Side-chain substitutions in a minibinder against a diguanylate cyclase

The target was a diguanylate cyclase from Gammaproteobacteria.

Target sequence: MQQEYQRFVRSGNTVSLIMFDIDHFKKVNDTYGHQPGDDVIKSVASLVLETKRDIDIAGRYGGEEFGIILANTCADSAKVFAERLRQRVEQTVVDTGEHKIQFTISLGISEASSDIDNYKAWLKQADAALYASKRGGRNQSSVYKEGMEME

Starting binder sequence: QKEKRREIFRRLIKLFSNFIFDFALENDEYHKDFFEFIFESYLPLLELFANAENGEDPLETLKQLMASVFDYVEEFRKEREKERKKREEEERKR

The two are predicted to dock like this:
């Protein structure tokens, strides 16, 4: 079941979803090897934990993709959070001993609403916004707007 | 008593959040299913947390969610161990 998303939305509470991806992660692995790529992943994970609140939940959605649920957070506030995380990532140097690696992330944001049928549709909207960030030049965050292309 | 339960909640949610992330970092092949399970299951807890001033007590719901996640992780580890044993048995036949 099935209806937990719609129940939450009808309660009048707010929540936002961020999906984000490490820009050019394949190039990091191709340039530096698999172990430095893992160090980049761990650095991102640490920055997420340092930036989010304890009630917020973060997870790894894919190899270089992450998701964050921001409790009690509308899209505008989620944008502030996303930009803070993006800037912290941009300012971080991952030091593997042999290499110093800088990288960026791109982020997509969707606020839950009654217009969104379920969790999967909500996730698709965040993913569409993420795709828009990547197409717009990467290293940026975007809030979902109706009409954005799916990847 | 309510103040103590809220402090317990804050400590548990922090440990739980760290556990989720640590598990997700270890197991990249199953991240999508785990992520979807967690995120869909978490919304009832967020509703209770938002309504805590209305007499709701989110601690028991958090405990139930934690138990469900631990069961999921335990089943995942059992299946992974089962596959490892199958591969070892196949290698012995060679």
């Amino acid at each position: 079941m099935q209806q937990e998303y719609q129940r939450f939305v009808r309660s009048g509470n707010t929540v936002s979803l961020i999906m984000f991806d490490i820009d050019h992660f394949k190039k990091v692995n191709d340039t530096y090897g698999h172990q430095p790529g893992d160090d980049v992943i761990k650095s991102v994970a640490s920055l997420v934990l340092e930036t989010k609140r304890d009630i917020d939940i973060a997870g790894r959605y894919g190899g270089e993709e992450f998701g964050i649920i921001l409790a009690n957070t509308c899209a505008d506030s989620a944008k502030v959070f996303a930009e803070r995380l993006r800037q912290r990532v941009e300012q971080t140097v991952v030091d593997t001993g042999e290499h110093k690696i800088q990288f960026t992330i791109s982020l997509g944001i969707s606020e839950a609403s009654s217009d969104i049928d379920n969790y999967k549709a909500w996730l698709k909207q965040a993913d569409a916004a993420l795709y828009a960030s990547k197409r717009g030049g990467r290293n940026q965050s975007s809030v979902y707007k109706e009409g954005m292309e799916m990847e | 008593q309510k103040e103590k339960r809220r402090e317990i909640f804050r400590r548990l949610i922090k440990l739980f959040s760290n556990f989720i992330f640590d598990f997700a970092l270890e197991n990249d092949e199953y991240h999508k299913d785990f992520f979807e399970f967690i995120f869909e299951s978490y919304l009832p807890l967020l509703e209770l947390f938002a309504n805590a001033e209305n007499g709701e007590d989110p601690l028991e719901t958090l405990k139930q969610l934690m138990a469900s996640v631990f069961d999921y992780v335990e089943e995942f580890r059992k299946e992974r161990e089962k596959e490892r044993k199958k591969r070892e048995e196949e290698e012995r036949k060679r």

All structures and effects on binding described here were computed, and none was tested by experiment.

1. Substituting F to M at position 39, in the binder's second helix, increased predicted affinity. F39 had lain against target L17, I57, G67, I68, I69 and Y119. Methionine kept I69 and Y119 and reached W122 and L123, perhaps because its flexible chain fitted this hydrophobic patch better than a rigid ring. M39 was carried forward.

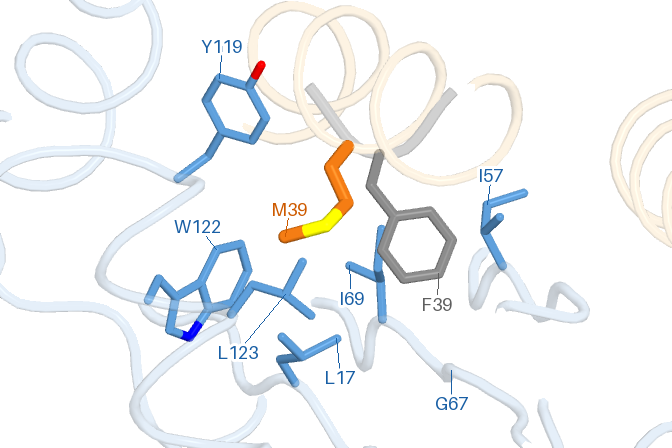
F to M at position 39 near target I69, Y119, W122 and L123, with the old side chain gray, the new one orange and target residues blue. The close-ups each come from a single predicted structure, whose polar contacts are dashed; a bond that most other predictions lack is treated as absent in the text.

2. F to Y at position 35, in the same helix, caused a large predicted loss. Phenylalanine had touched target L17, G59, Y61, G67 and I69. Tyrosine formed a hydrogen bond to the G67 backbone but lost L17 and I69, suggesting that a hydroxyl was poorly accommodated on this largely nonpolar strand surface. F35 stayed.

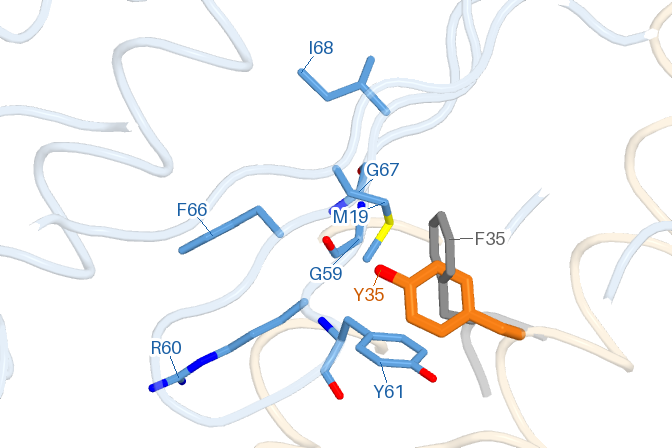
F to Y at position 35, with target G59, Y61 and G67.

3. H to W at position 31, also in the second helix, left predicted affinity essentially unchanged. Both rings rested on target R60 and Y61, and tryptophan extended to G62 and G63. The extra loop contact brought no evident benefit, and H31 remained.

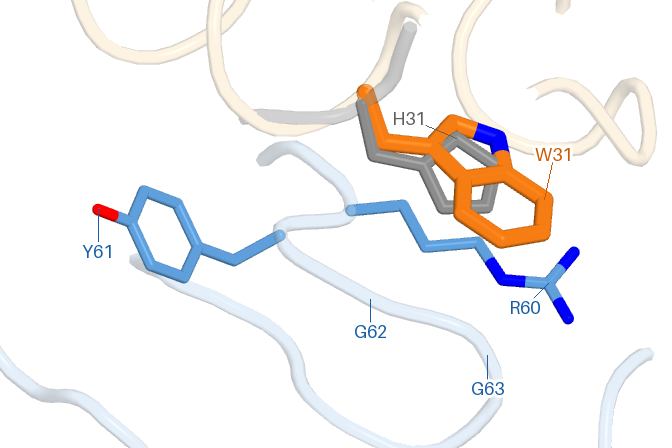
H to W at position 31, beside target R60, Y61, G62 and G63.

4. With F to I at position 21 and Y to F at position 30, the design was superior by the score. In the first helix, F21 had contacted target A45, V48, L49, A58, G59 and F66, whereas isoleucine touched only A45 and L49. Position 30, in a binder loop, had no persistent target contact in either form. The contacts did not explain the gain, and neither substitution could be credited alone. Both entered the running best.

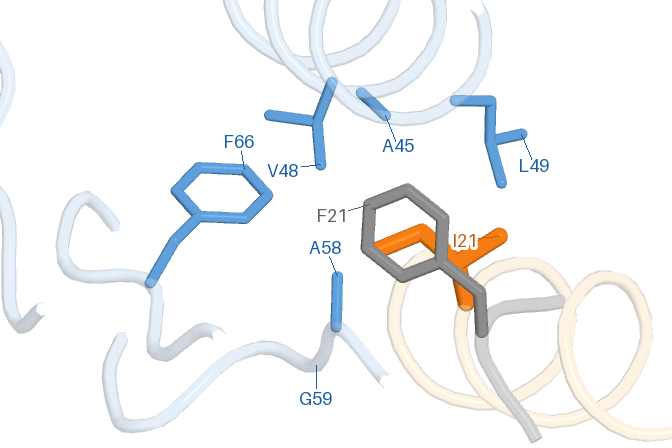
F to I at position 21, with target A45, V48, L49 and F66.

5. F to V at position 35 made the design much less likely to bind, by the model. The variant could not be placed reliably on the target. Valine was probably too short to replace a ring spanning target L17, G59, Y61 and G67, and it was discarded.

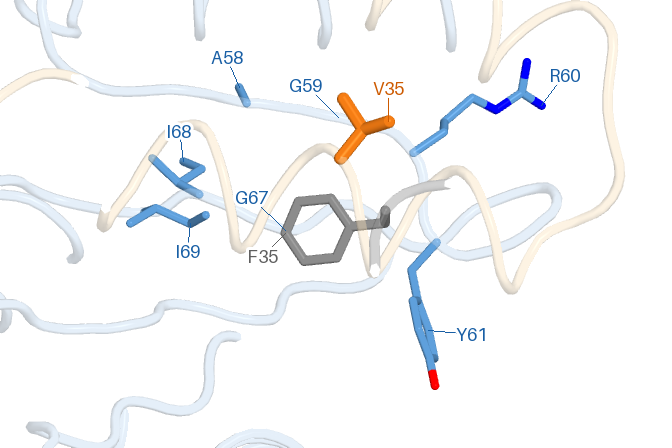
F to V at position 35, laid onto the earlier design's pose near target G59, Y61 and G67.

6. This step combined A to V at position 24, E to Y at position 36 and Y to L at position 42, and predicted affinity fell sharply. No dependable binding arrangement emerged. Previously, binder A24 had sat against target R60, E36 had hydrogen-bonded to target Y61, and Y42 to the backbone of target I55. Crowding at position 24 or disruption of those bonds could have been responsible, but the effects were inseparable. All three were dropped.

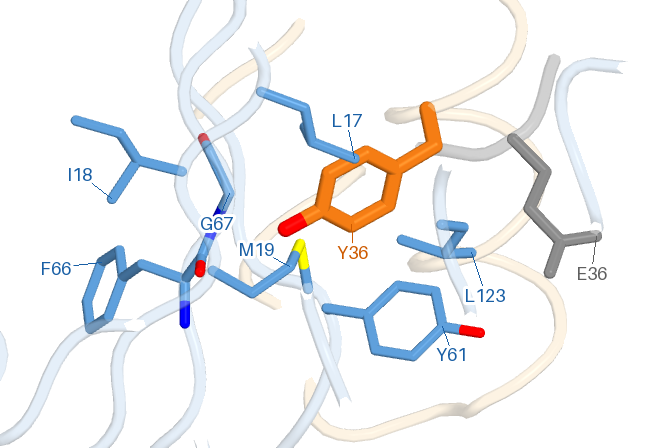
E to Y at position 36, laid onto the earlier design's pose near target L17, Y61 and L123.

7. Predicted affinity decreased with F to M at position 16, in the first helix. Phenylalanine had rested on target I57, which methionine only grazed, and the salt bridge from binder D28 to target R60 disappeared. New salt bridges to target D54 and K120 apparently did not compensate. The broad ring probably covered I57 better, and it was retained.

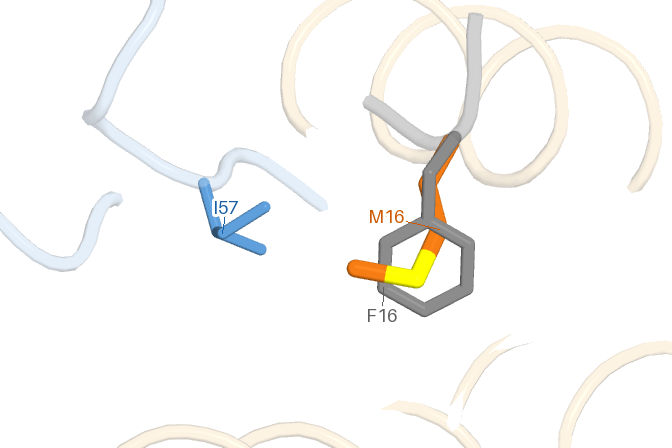
F to M at position 16, next to target I57.

8. A large predicted loss followed L to K at position 46, in the second helix. Leucine had nestled against target F8, I55 and A71, while the lysine variant had no trustworthy modeled complex. Burying a charge among these nonpolar residues was presumably costly, and L46 stayed.

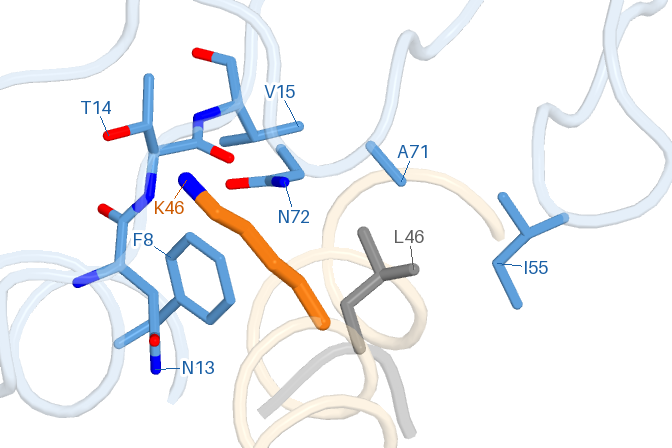
L to K at position 46, laid onto the earlier design's pose near target F8, I55 and A71.

9. A to S at position 24, in the first helix, gave a predicted gain. Alanine had touched target R60 and made a backbone hydrogen bond with it. Serine bonded to the R60 backbone and also contacted G59, while binder I21 gained target V48 and binder L25 gained F66. A small polar side chain seemed to suit this strand and may have seated the helix more closely. S24 joined the running best.

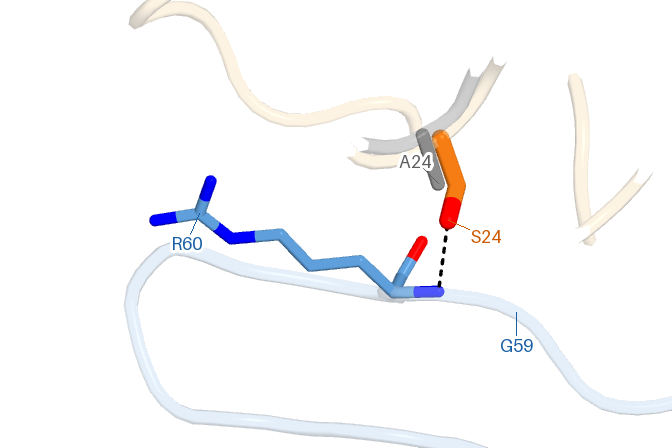
A to S at position 24, with target G59 and R60.

10. The design with L to K at neighboring position 25 was inferior by the score. Leucine had contacted target A45, R60 and F66. Lysine kept only A45 and lay against target K42, so lost hydrophobic packing and the proximity of like charges were plausible causes. Contacts along the second helix also shifted. L25 was kept.

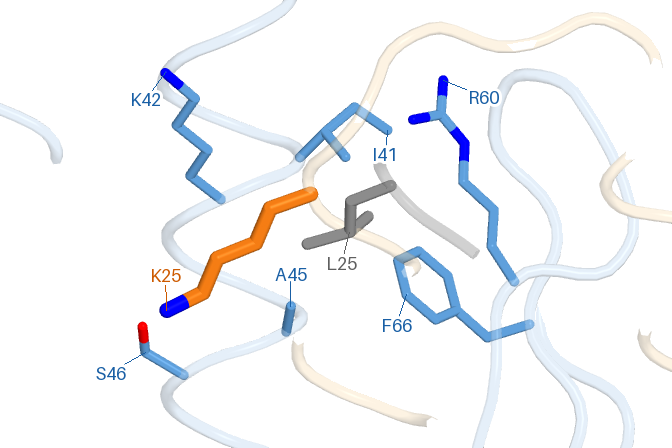
L to K at position 25, with target K42, A45, R60 and F66.

11. Three substitutions, I to V at position 20, F to W at position 35 and E to K at position 47, together raised predicted affinity. In the first helix, V20 preserved the contact with target I57. W35 gave up target L17, which binder M39 picked up, but added I57, A58 and I68 to its coverage of the strands. Further along the second helix, position 47 moved from target F8 and S11 to the acidic D115. Broader aromatic packing and a complementary charge could each have helped, although this step did not separate them. All three were carried forward.

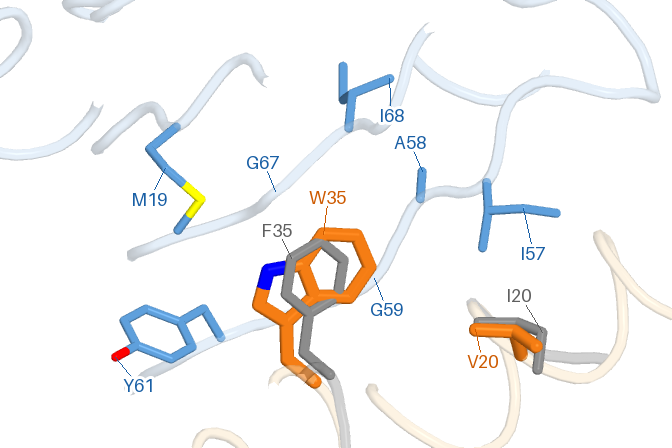
F to W at position 35 and I to V at position 20, with target I57, A58, G59, Y61 and G67.

12. N to G at position 27 with E to K at position 81 made no appreciable difference to predicted affinity. Neither site, one in a binder loop and the other in the third helix, touched the target consistently before or after. The running best was unchanged.

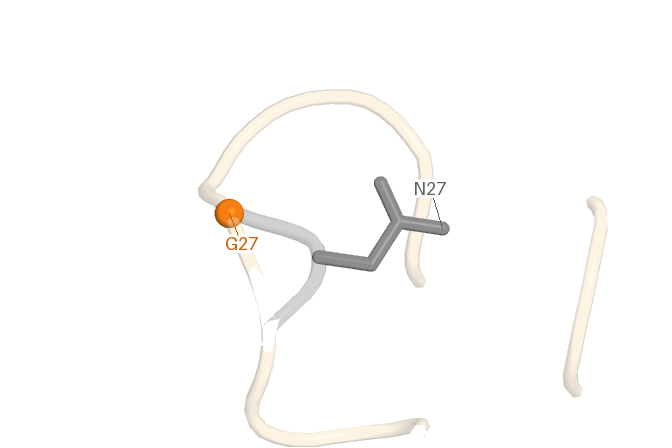
N to G at position 27, with no target residue close enough to be drawn.

13. L to V at position 43 and P to N at position 44, both in the second helix, made the design less likely to bind, by the model. Leucine had contacted target loop residues I116 and D117, whereas valine met Y119 and W122. N44 added a hydrogen bond to Y119 where proline had made no lasting contact. However, binder E36 lost its bond to target Y61 and binder L25 lost F66, suggesting an unfavorable shift across the interface. Neither substitution was kept.

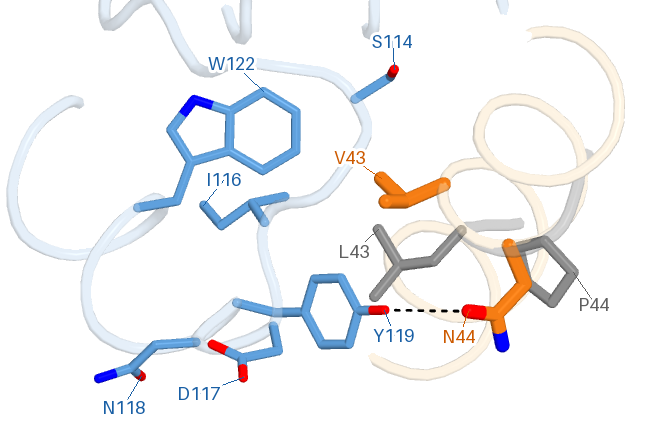
L to V at position 43 and P to N at position 44, near target I116, D117, Y119 and W122.

14. Predicted affinity dropped steeply with L to K at position 25, E to S at position 29 and K to E at position 47. The model found no convincing placement for the binder. L25 had contacted target A45, R60 and F66, K47 had touched target D115, and E29 had made no steady contact. Given step 10, lysine at position 25 probably contributed. The combination was rejected.

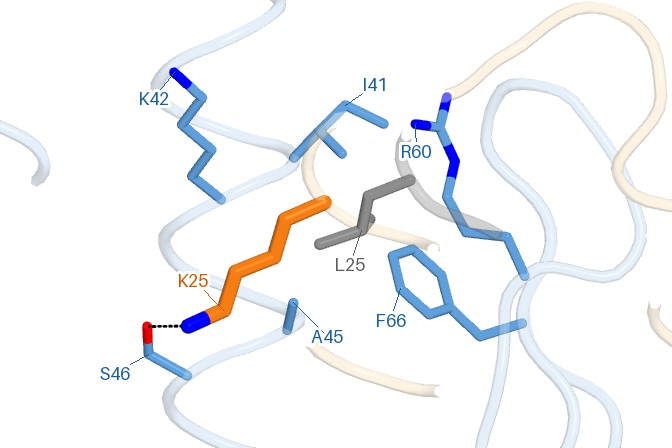
L to K at position 25, near target K42, A45, R60 and F66.

15. On its own, E to S at position 29 left predicted affinity about level. Neither side chain at this binder loop position engaged the target persistently, making it an unlikely cause of the preceding loss. E29 remained.

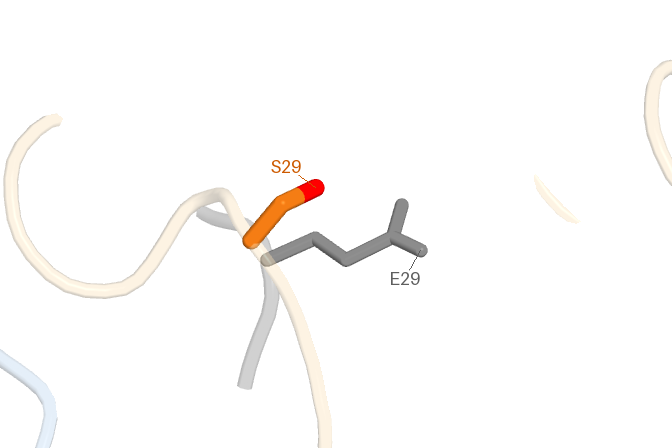
E to S at position 29, with no target residue near enough to be drawn.

16. K to E at position 47, made alone, decreased predicted affinity. Glutamate left target D115 for a salt bridge with R7 and contact with F8. Meanwhile, binder W35 lost target I57, and binder E36 lost Y61. The new salt bridge apparently came at the expense of central contacts. K47 was retained, and this reversal supported its contribution in step 11.

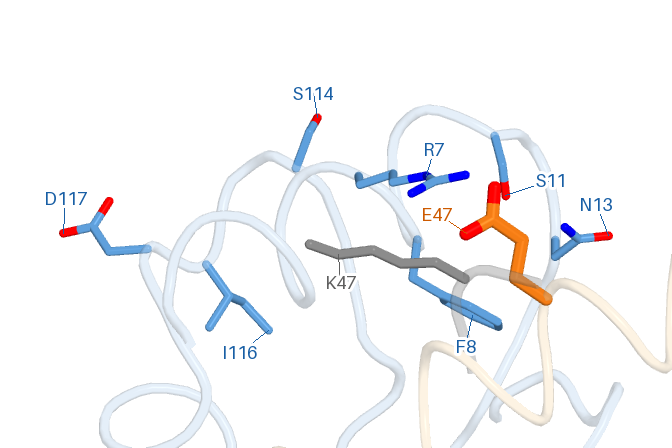
K to E at position 47, with target R7, F8 and S11.

The best design overall was that of step 11, carrying V20, I21, S24, F30, W35, M39 and K47. It was far superior to the start by the score, with a confidently modeled interface.

Final binder sequence: QKEKRREIFRRLIKLFSNFVIDFSLENDEFHKDFWEFIMESYLPLLKLFANAENGEDPLETLKQLMASVFDYVEEFRKEREKERKKREEEERKR

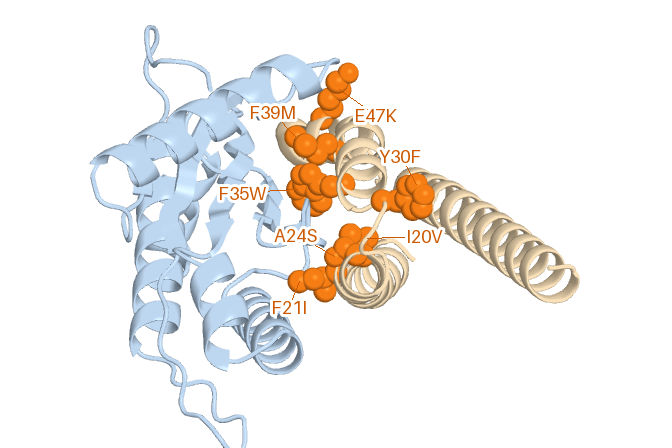
The final complex, with the target pale blue, the binder pale orange and side chains differing from the start shown as orange spheres.

For this target, the predictions favored a hydrophobic face formed by the binder's first two helices. Position 35 suited a large aromatic without a hydroxyl, phenylalanine or tryptophan, over the target strands around G59 and G67. Methionine suited position 39 against target Y119, W122 and L123. Binder F16 against target I57, L25 against A45 and F66, and L46 against I69 and A71 supplied further nonpolar packing.

Among polar residues, the predictions favored serine at position 24 beside the target R60 backbone and lysine at position 47 near target D115. Binder E36 and Y42 kept their hydrogen bonds to target Y61 and I55, although neither was tested alone. The substitutions to avoid, by the model, were tyrosine or valine at position 35, lysine at 25 or 46, methionine at 16, glutamate at 47, and valine at 43 paired with asparagine at 44.